How can a small helical protein cover a mixed surface, where leucine, methionine and phenylalanine side chains lie among charged and polar groups, without stranding those groups away from water? That is the chemical problem posed by this site on a lipocalin-like protein from Raineya orbicola, which spans strands, helices and loops.

The target sequence, possibly one domain of the full protein: MLLVVAIAMVACKGSPKDLIARKWVIDIESLKKESEKSGNKLSDAQMKLAEEMMKDMYFEFKKDGSFEASITGQKVKGMWSISDDGKKLKMQIEGEKESEMEILELSKSKFVGKGNNQMLTLKASN

The starting design, a 66-residue minibinder that meets the target with two helices and a trailing loop: MKEPSRMERLLKKMLEYFRRRAKRIIKEEKEEDEEEETEEEVEKVMEFLEKLFDRILHLLFPPSDN

Structure prediction before any mutation:
């Protein structure tokens, strides 16, 4: 019992709040691998077009607790908070009820979230 | 009777914008006799994007009551 707690403490990766508070974009390589496994593979030209359509998309969590997603120049704004253990992310889009997402991975470069039977892999924009 | 949510209206606007842009990009890169293949390529890309956007919106917005 005590060893399990100590192991979790040793896996230092910075505070969850500091890790998530950055700009994230779609991990295109993850999507390519998914499409290849499903047998719904796009051609190289089709994938390049899809990548061009996704280039302007981002998801930004700011240190003041605000959140912004940009999709085709349309912006969605809200508030966010993250649990101390970094496993749960609460979000509230302006005008909506609060939602909660499970965080499967979170580092300085990778963010994998799950909710409503959906999963998405994001990578840090820098 | 339910009106379309903000999420559903946003999805529709995104898909319409991307469809127009994709068609313009491909049309400018291809000769006229390839236009039928262009529409099939656009539709496959739009199907891919729609699934991605649906996934994104379900992660960002609260679940519906159903």
């Amino acid at each position: 019992m005590l060893l399990v707690v100590a192991i979790a403490m040793v896996a230092c990766k910075g505070s969850p709040k500091d890790l998530i508070a950055r700009k994230w974009v779609i991990d295109i390589e993850s999507l390519k691998k998914e499409s290849e496994k499903s047998g719904n593979k796009l051609s190289d030209a089709q994938m390049k077009l899809a990548e061009e359509m996704m280039k302007d998309m981002y998801f930004e969590f700011k240190k003041d607790g605000s959140f912004e997603a940009s999709i085709t120049g349309q912006k969605v704004k809200g508030m966010w908070s993250i649990s101390d253990d970094g496993k749960k992310l609460k979000m509230q889009i302006e005008g909506e009820k609060e939602s909660e997402m499970e965080i499967l991975e979170l580092s300085k470069s990778k963010f994998v979230g799950k909710g409503n039977n959906q999963m998405l892999t994001l990578k840090a924009s820098n | 009777m339910k009106e379309p949510s903000r999420m559903e209206r946003l999805l529709k606007k995104m898909l319409e914008y991307f469809r127009r842009r994709a068609k313009r990009i491909i049309k400018e890169e291809k000769e006229e006799d390839e236009e039928e293949e262009t529409e099939e390529e656009v539709e496959k890309v739009m199907e891919f994007l729609e699934k991605l956007f649906d996934r994104i919106l379900h992660l960002l917005f609260p679940p519906s009551d159903n």

Every structure and outcome here is a computational prediction, and none comes from an experiment. Each round makes one or two replacements in the parent sequence, the best binder so far. Target residues are marked as such, and all others belong to the binder.

Problem. What do E41L and L59V, both in the second helix, do to the starting design?

Solution. The variant is predicted to bind more tightly and becomes the parent sequence. E41 only grazes target Q46, whereas leucine rests against it and adds a backbone hydrogen bond. V59 keeps most of leucine's partners on the target strands, exchanging target G115 for G113 and M119. Closer fit at either position could explain the gain.

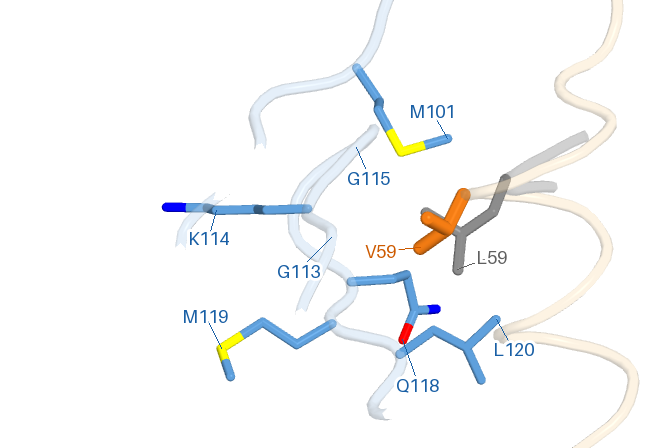
L59V is shown with the old side chain in gray, the new one in orange, and target residues including M101, G113 and L120 in blue. Dashes in these pictures mark polar contacts in a single prediction; the text counts only contacts that most of the models share.

Problem. How does F18W, in the first helix, compare with the parent sequence?

Solution. Predicted binding is about the same, so F18 stays. Tryptophan lies against target M53 and T72, as phenylalanine does, and adds a hydrogen bond to T72. That bond may simply repay the cost of taking polar groups out of water.

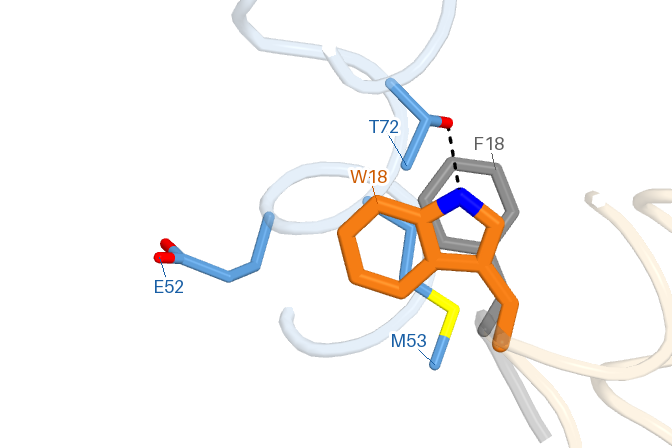
F18W is shown beside target E52, M53 and T72.

Problem. What follows from pairing R6F in the first helix with D54K in the second?

Solution. The pair is computed to be unfavorable and is dropped. R6 forms a salt bridge with target E96 and a hydrogen bond to the backbone of target E94; phenylalanine merely leans on target I93 and E96. Lysine gives up D54's hydrogen bond to target Q118 and finds no lasting partner. Either loss of polar pairing could be responsible.

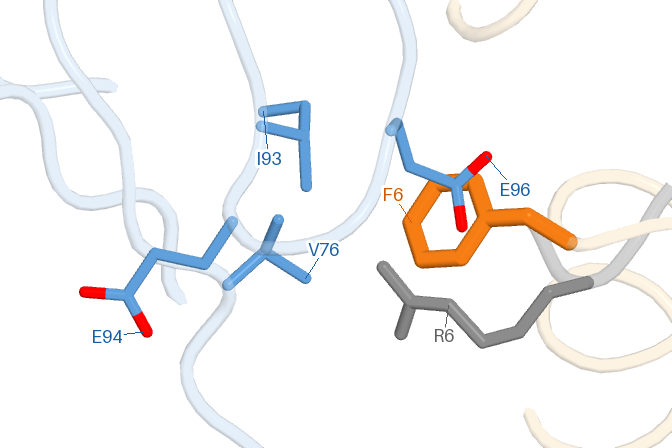
R6F appears with target V76, I93, E94 and E96.

Problem. Suppose the second helix receives L41S and the chain's end N66Y. What happens?

Solution. Computed binding holds level, and the parent sequence stands. Serine remains against target Q46 and hydrogen bonds to it, suggesting that position 41 does not require a hydrophobic side chain. Neither asparagine nor tyrosine at position 66 settles on the target.

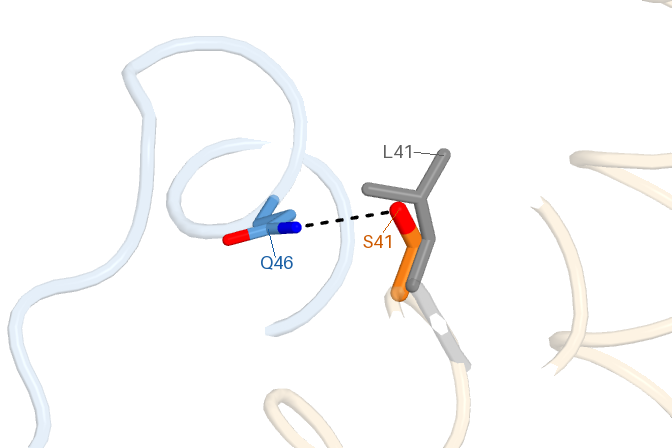
L41S is drawn next to target Q46.

Problem. How does the second helix respond to F48W with V59R?

Solution. This binder is predicted to bind more weakly and is set aside. W48 retains most of phenylalanine's contacts and hydrogen bonds to target S35. R59 keeps target M101 and makes a backbone hydrogen bond to target S99, but leaves target G113, K114, Q118, M119 and L120. A long, charged side chain seems ill suited to valine's place, though this round cannot separate the two replacements.

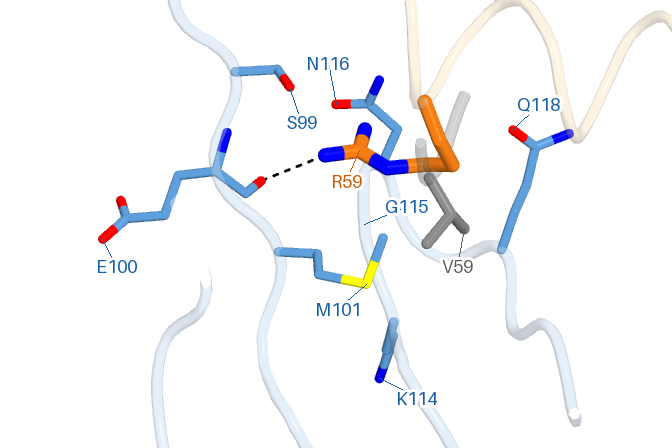
V59R is shown among target residues including S99, M101, K114 and Q118.

Problem. What if F18W returns, together with F61Y in the trailing loop?

Solution. Weaker binding is predicted, and neither is kept. F61 nestles among target F59, F67, V76 and I93, while tyrosine abandons this hydrophobic cluster and hydrogen bonds to target E96. Since F18W alone is neutral, F61Y is the likely cause, perhaps because its hydroxyl is costly to bury among nonpolar groups.

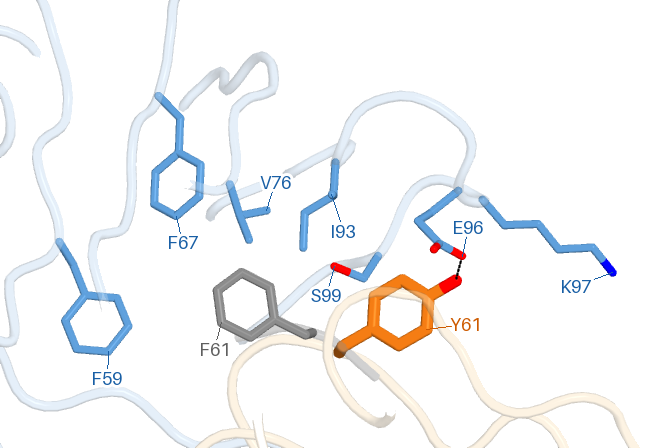
F61Y appears with target residues including F59, F67, V76, I93 and E96.

Problem. What is the effect of R55M alone, in the second helix?

Solution. It is computed to be roughly neutral, so arginine remains. The salt bridge to target E34 gives way to nonpolar contact with target L31 and L120. The two kinds of interaction appear to be of similar value here.

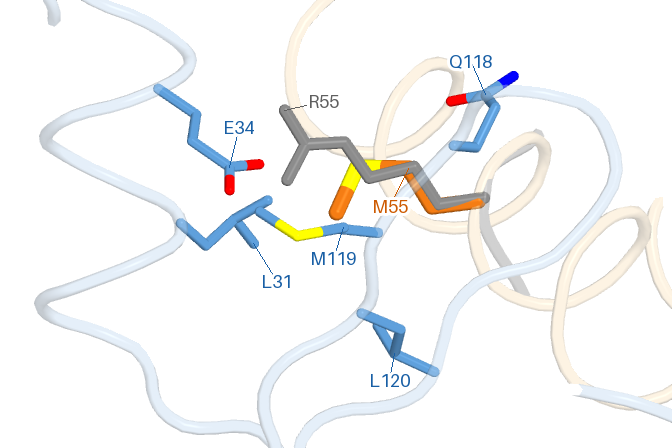
R55M is drawn with target L31, E34, Q118, M119 and L120.

Problem. How do V45A and L49H, a turn apart on the second helix, fare together?

Solution. They are computed to be unfavorable and are discarded. V45 touches target Q46, L49 and A50, but alanine hardly reaches even Q46. Histidine leaves target M53 and M54 for target L49 and A50, with a hydrogen bond to the backbone of target Q46. Poorer hydrophobic coverage of this target helix is a plausible reason.

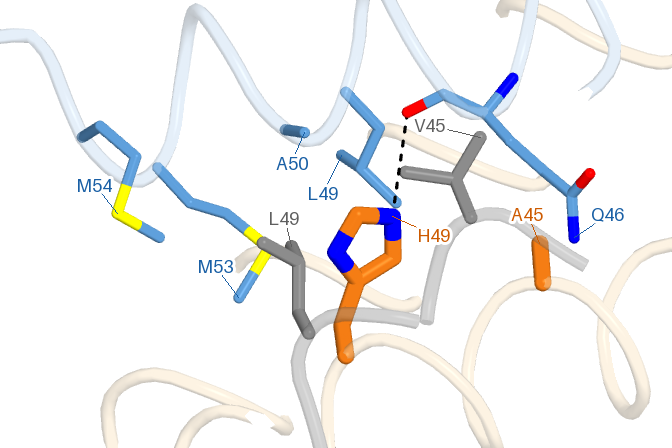
L49H and V45A are shown with target Q46, L49, A50, M53 and M54.

Problem. What comes of M14Y in the first helix plus E47R in the second?

Solution. Predicted binding hardly moves, and the parent sequence is retained. Tyrosine exchanges methionine's partners, target I71 and Q74, for target M53 and T72, apparently an even trade. Position 47 only brushes target N40 with either charge.

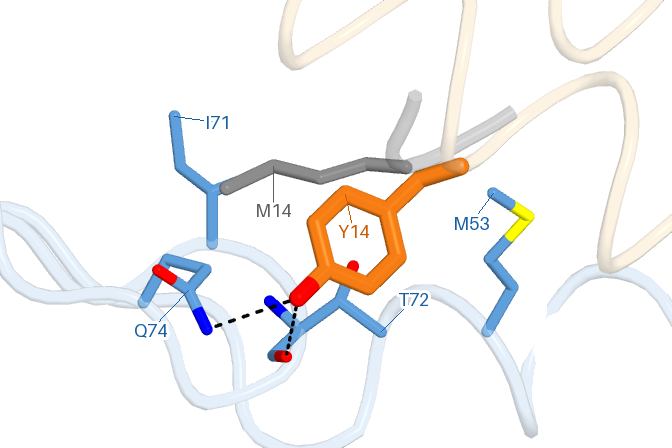
M14Y appears beside target M53, I71, T72 and Q74.

Problem. What happens when the first helix takes both M14V and A22L?

Solution. Tighter binding is predicted, and both enter the parent sequence. V14 stays on target I71 and exchanges target Q74 for T72. Alanine at position 22 meets only target L49, while leucine also reaches target M53. Extending this hydrophobic patch may help, but neither replacement is tested alone.

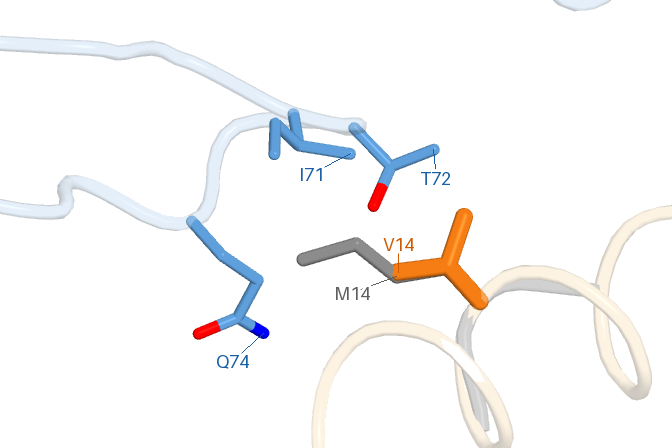
M14V is drawn with target I71, T72 and Q74.

Problem. How do Y17F and R21I, on successive turns of the first helix, affect the design?

Solution. It is predicted to bind more weakly, so both are rejected. Without its hydroxyl, residue 17 loses steady contact with target T72. Isoleucine preserves R21's contact with target M53 but cannot form its salt bridge to target E52. The polar tip of either original residue may therefore matter.

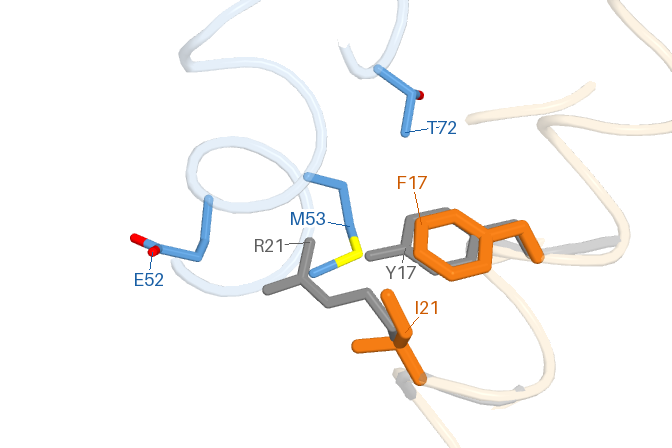
R21I and Y17F are shown with target E52, M53 and T72.

Problem. What does F48V do on its own in the second helix?

Solution. The replacement is computed to be favorable and is carried forward. Valine keeps target L31, S35 and L42 while releasing target M47 and A50, and elsewhere R55 gains contact with target Q118. These contacts do not readily explain the gain. Possibly a smaller side chain lets the helix seat more comfortably.

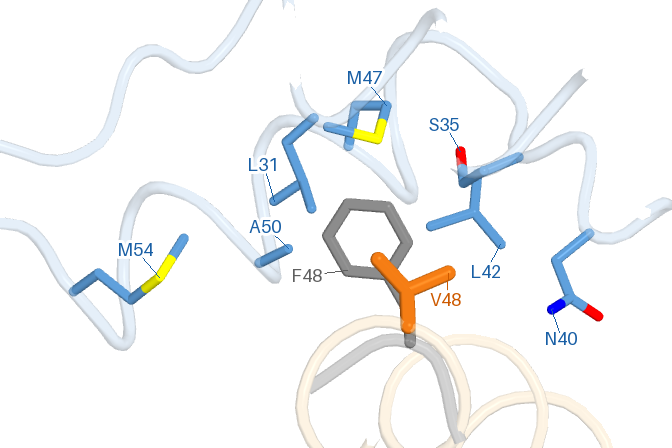
F48V appears among target residues including L31, S35, L42, M47 and A50.

Problem. One turn along the same helix, what is the result of L52F?

Solution. No clear change in binding is predicted, and leucine stays. Both side chains touch target I26, L31 and M54, and phenylalanine adds target L120. This hydrophobic patch seems to accommodate a ring without rewarding it.

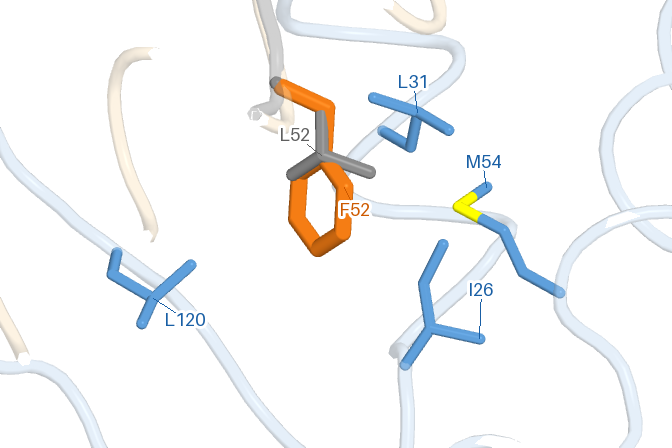
L52F is drawn with target I26, L31, M54 and L120.

Problem. Where do L22R in the first helix and V45N in the second leave the design?

Solution. It is predicted to bind far more weakly, and the pair is dropped. Arginine keeps target L49 but loses target M53. Asparagine hydrogen bonds to target Q46 but loses valine's contact with target A50, and the whole binder shifts on the target. Polar groups probably suit this largely nonpolar helix face poorly, although the share of each replacement is unknown.

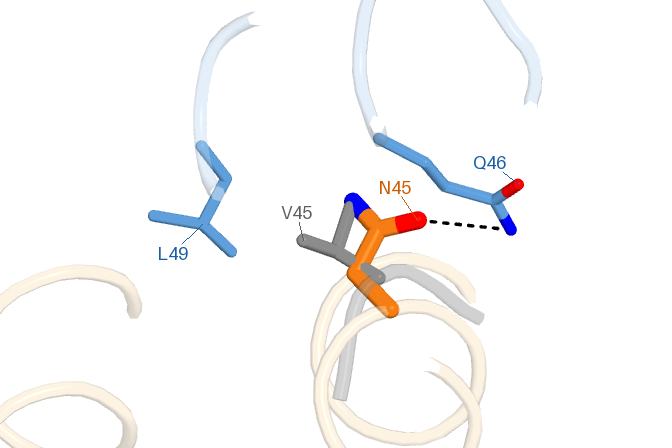
V45N is shown near target Q46 and L49, with the old binder superimposed on the new pose.

Problem. What results from combining R21Y in the first helix with F53I in the second?

Solution. The combination is computed to be unfavorable and is not adopted. Tyrosine still meets target M53 but forfeits the salt bridge to target E52. Isoleucine loses F53's hold on target M57 and I71. Either loss may outweigh any relief from removing a positive charge near target K55.

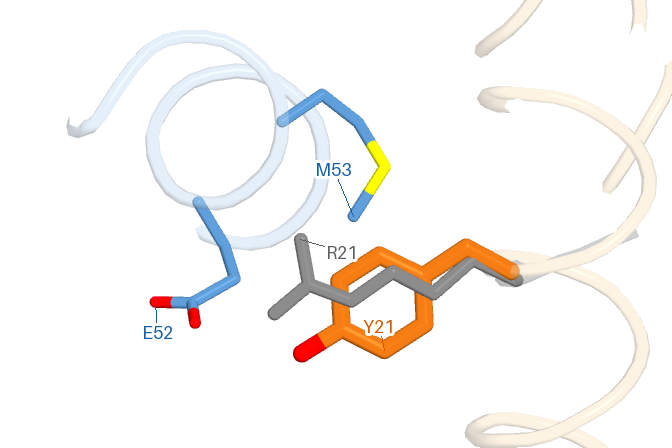
R21Y appears next to target E52 and M53.

Problem. How does the binder fare with K44W and L52I, both in the second helix?

Solution. Binding is predicted to weaken, so the parent sequence is kept. Tryptophan moves from lysine's partner, target L42, to target S43 and Q46. I52 keeps leucine's partners and adds target I28, yet nearby V48 loses target L31, and binder I26 loses target L49. Disturbed packing among neighbors may be the cost, but the contacts do not single out a cause.

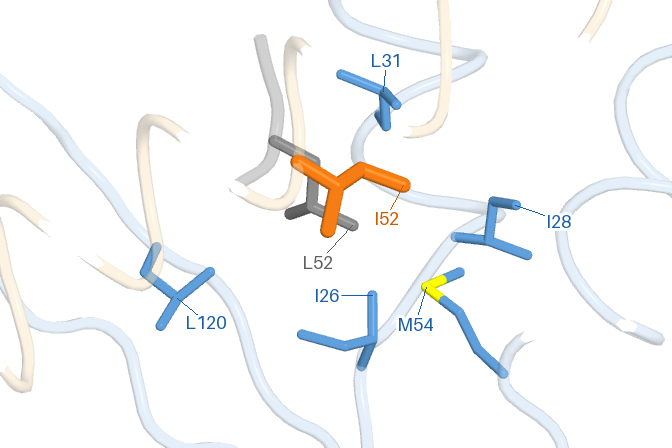
L52I is drawn with target I26, I28, L31, M54 and L120.

The best design overall carries M14V, A22L, E41L, F48V and L59V. It is predicted to bind far more tightly than the starting design, and its interface is modelled with confidence.

Its sequence: MKEPSRMERLLKKVLEYFRRRLKRIIKEEKEEDEEEETEELVEKVMEVLEKLFDRILHVLFPPSDN

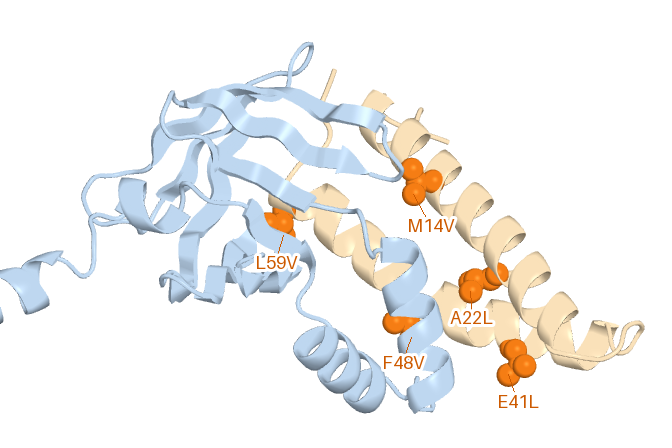
The whole final complex is shown with the target in pale blue, the binder in pale orange, and side chains that differ from the start as orange spheres.

For this target, the predictions favor a hydrophobic binder face with side chains sized to their places. Compact valine is favored at position 48, the one gain traced to a single replacement, and belongs to favorable pairs at 14 and 59. L22, V45 and L49 of the binder cover the target helix around A50 and M53. Position 52 accepts leucine or phenylalanine, and position 18 phenylalanine or tryptophan. Phenylalanine appears to suit position 53 and especially 61, where it reaches the hydrophobic cluster on the target strands.

Around this face, the predictions favor keeping R6 and R21 opposite target E96 and E52, Y17 beside target T72, and D54 beside target Q118, although that evidence comes from paired replacements. Positions 41, 47, 55 and 66 tolerate some variation. The computed outcomes argue against polar or charged side chains at 22, 45, 49 and 59, against a hydroxyl on the ring at 61, and against giving up nonpolar contact to gain a hydrogen bond.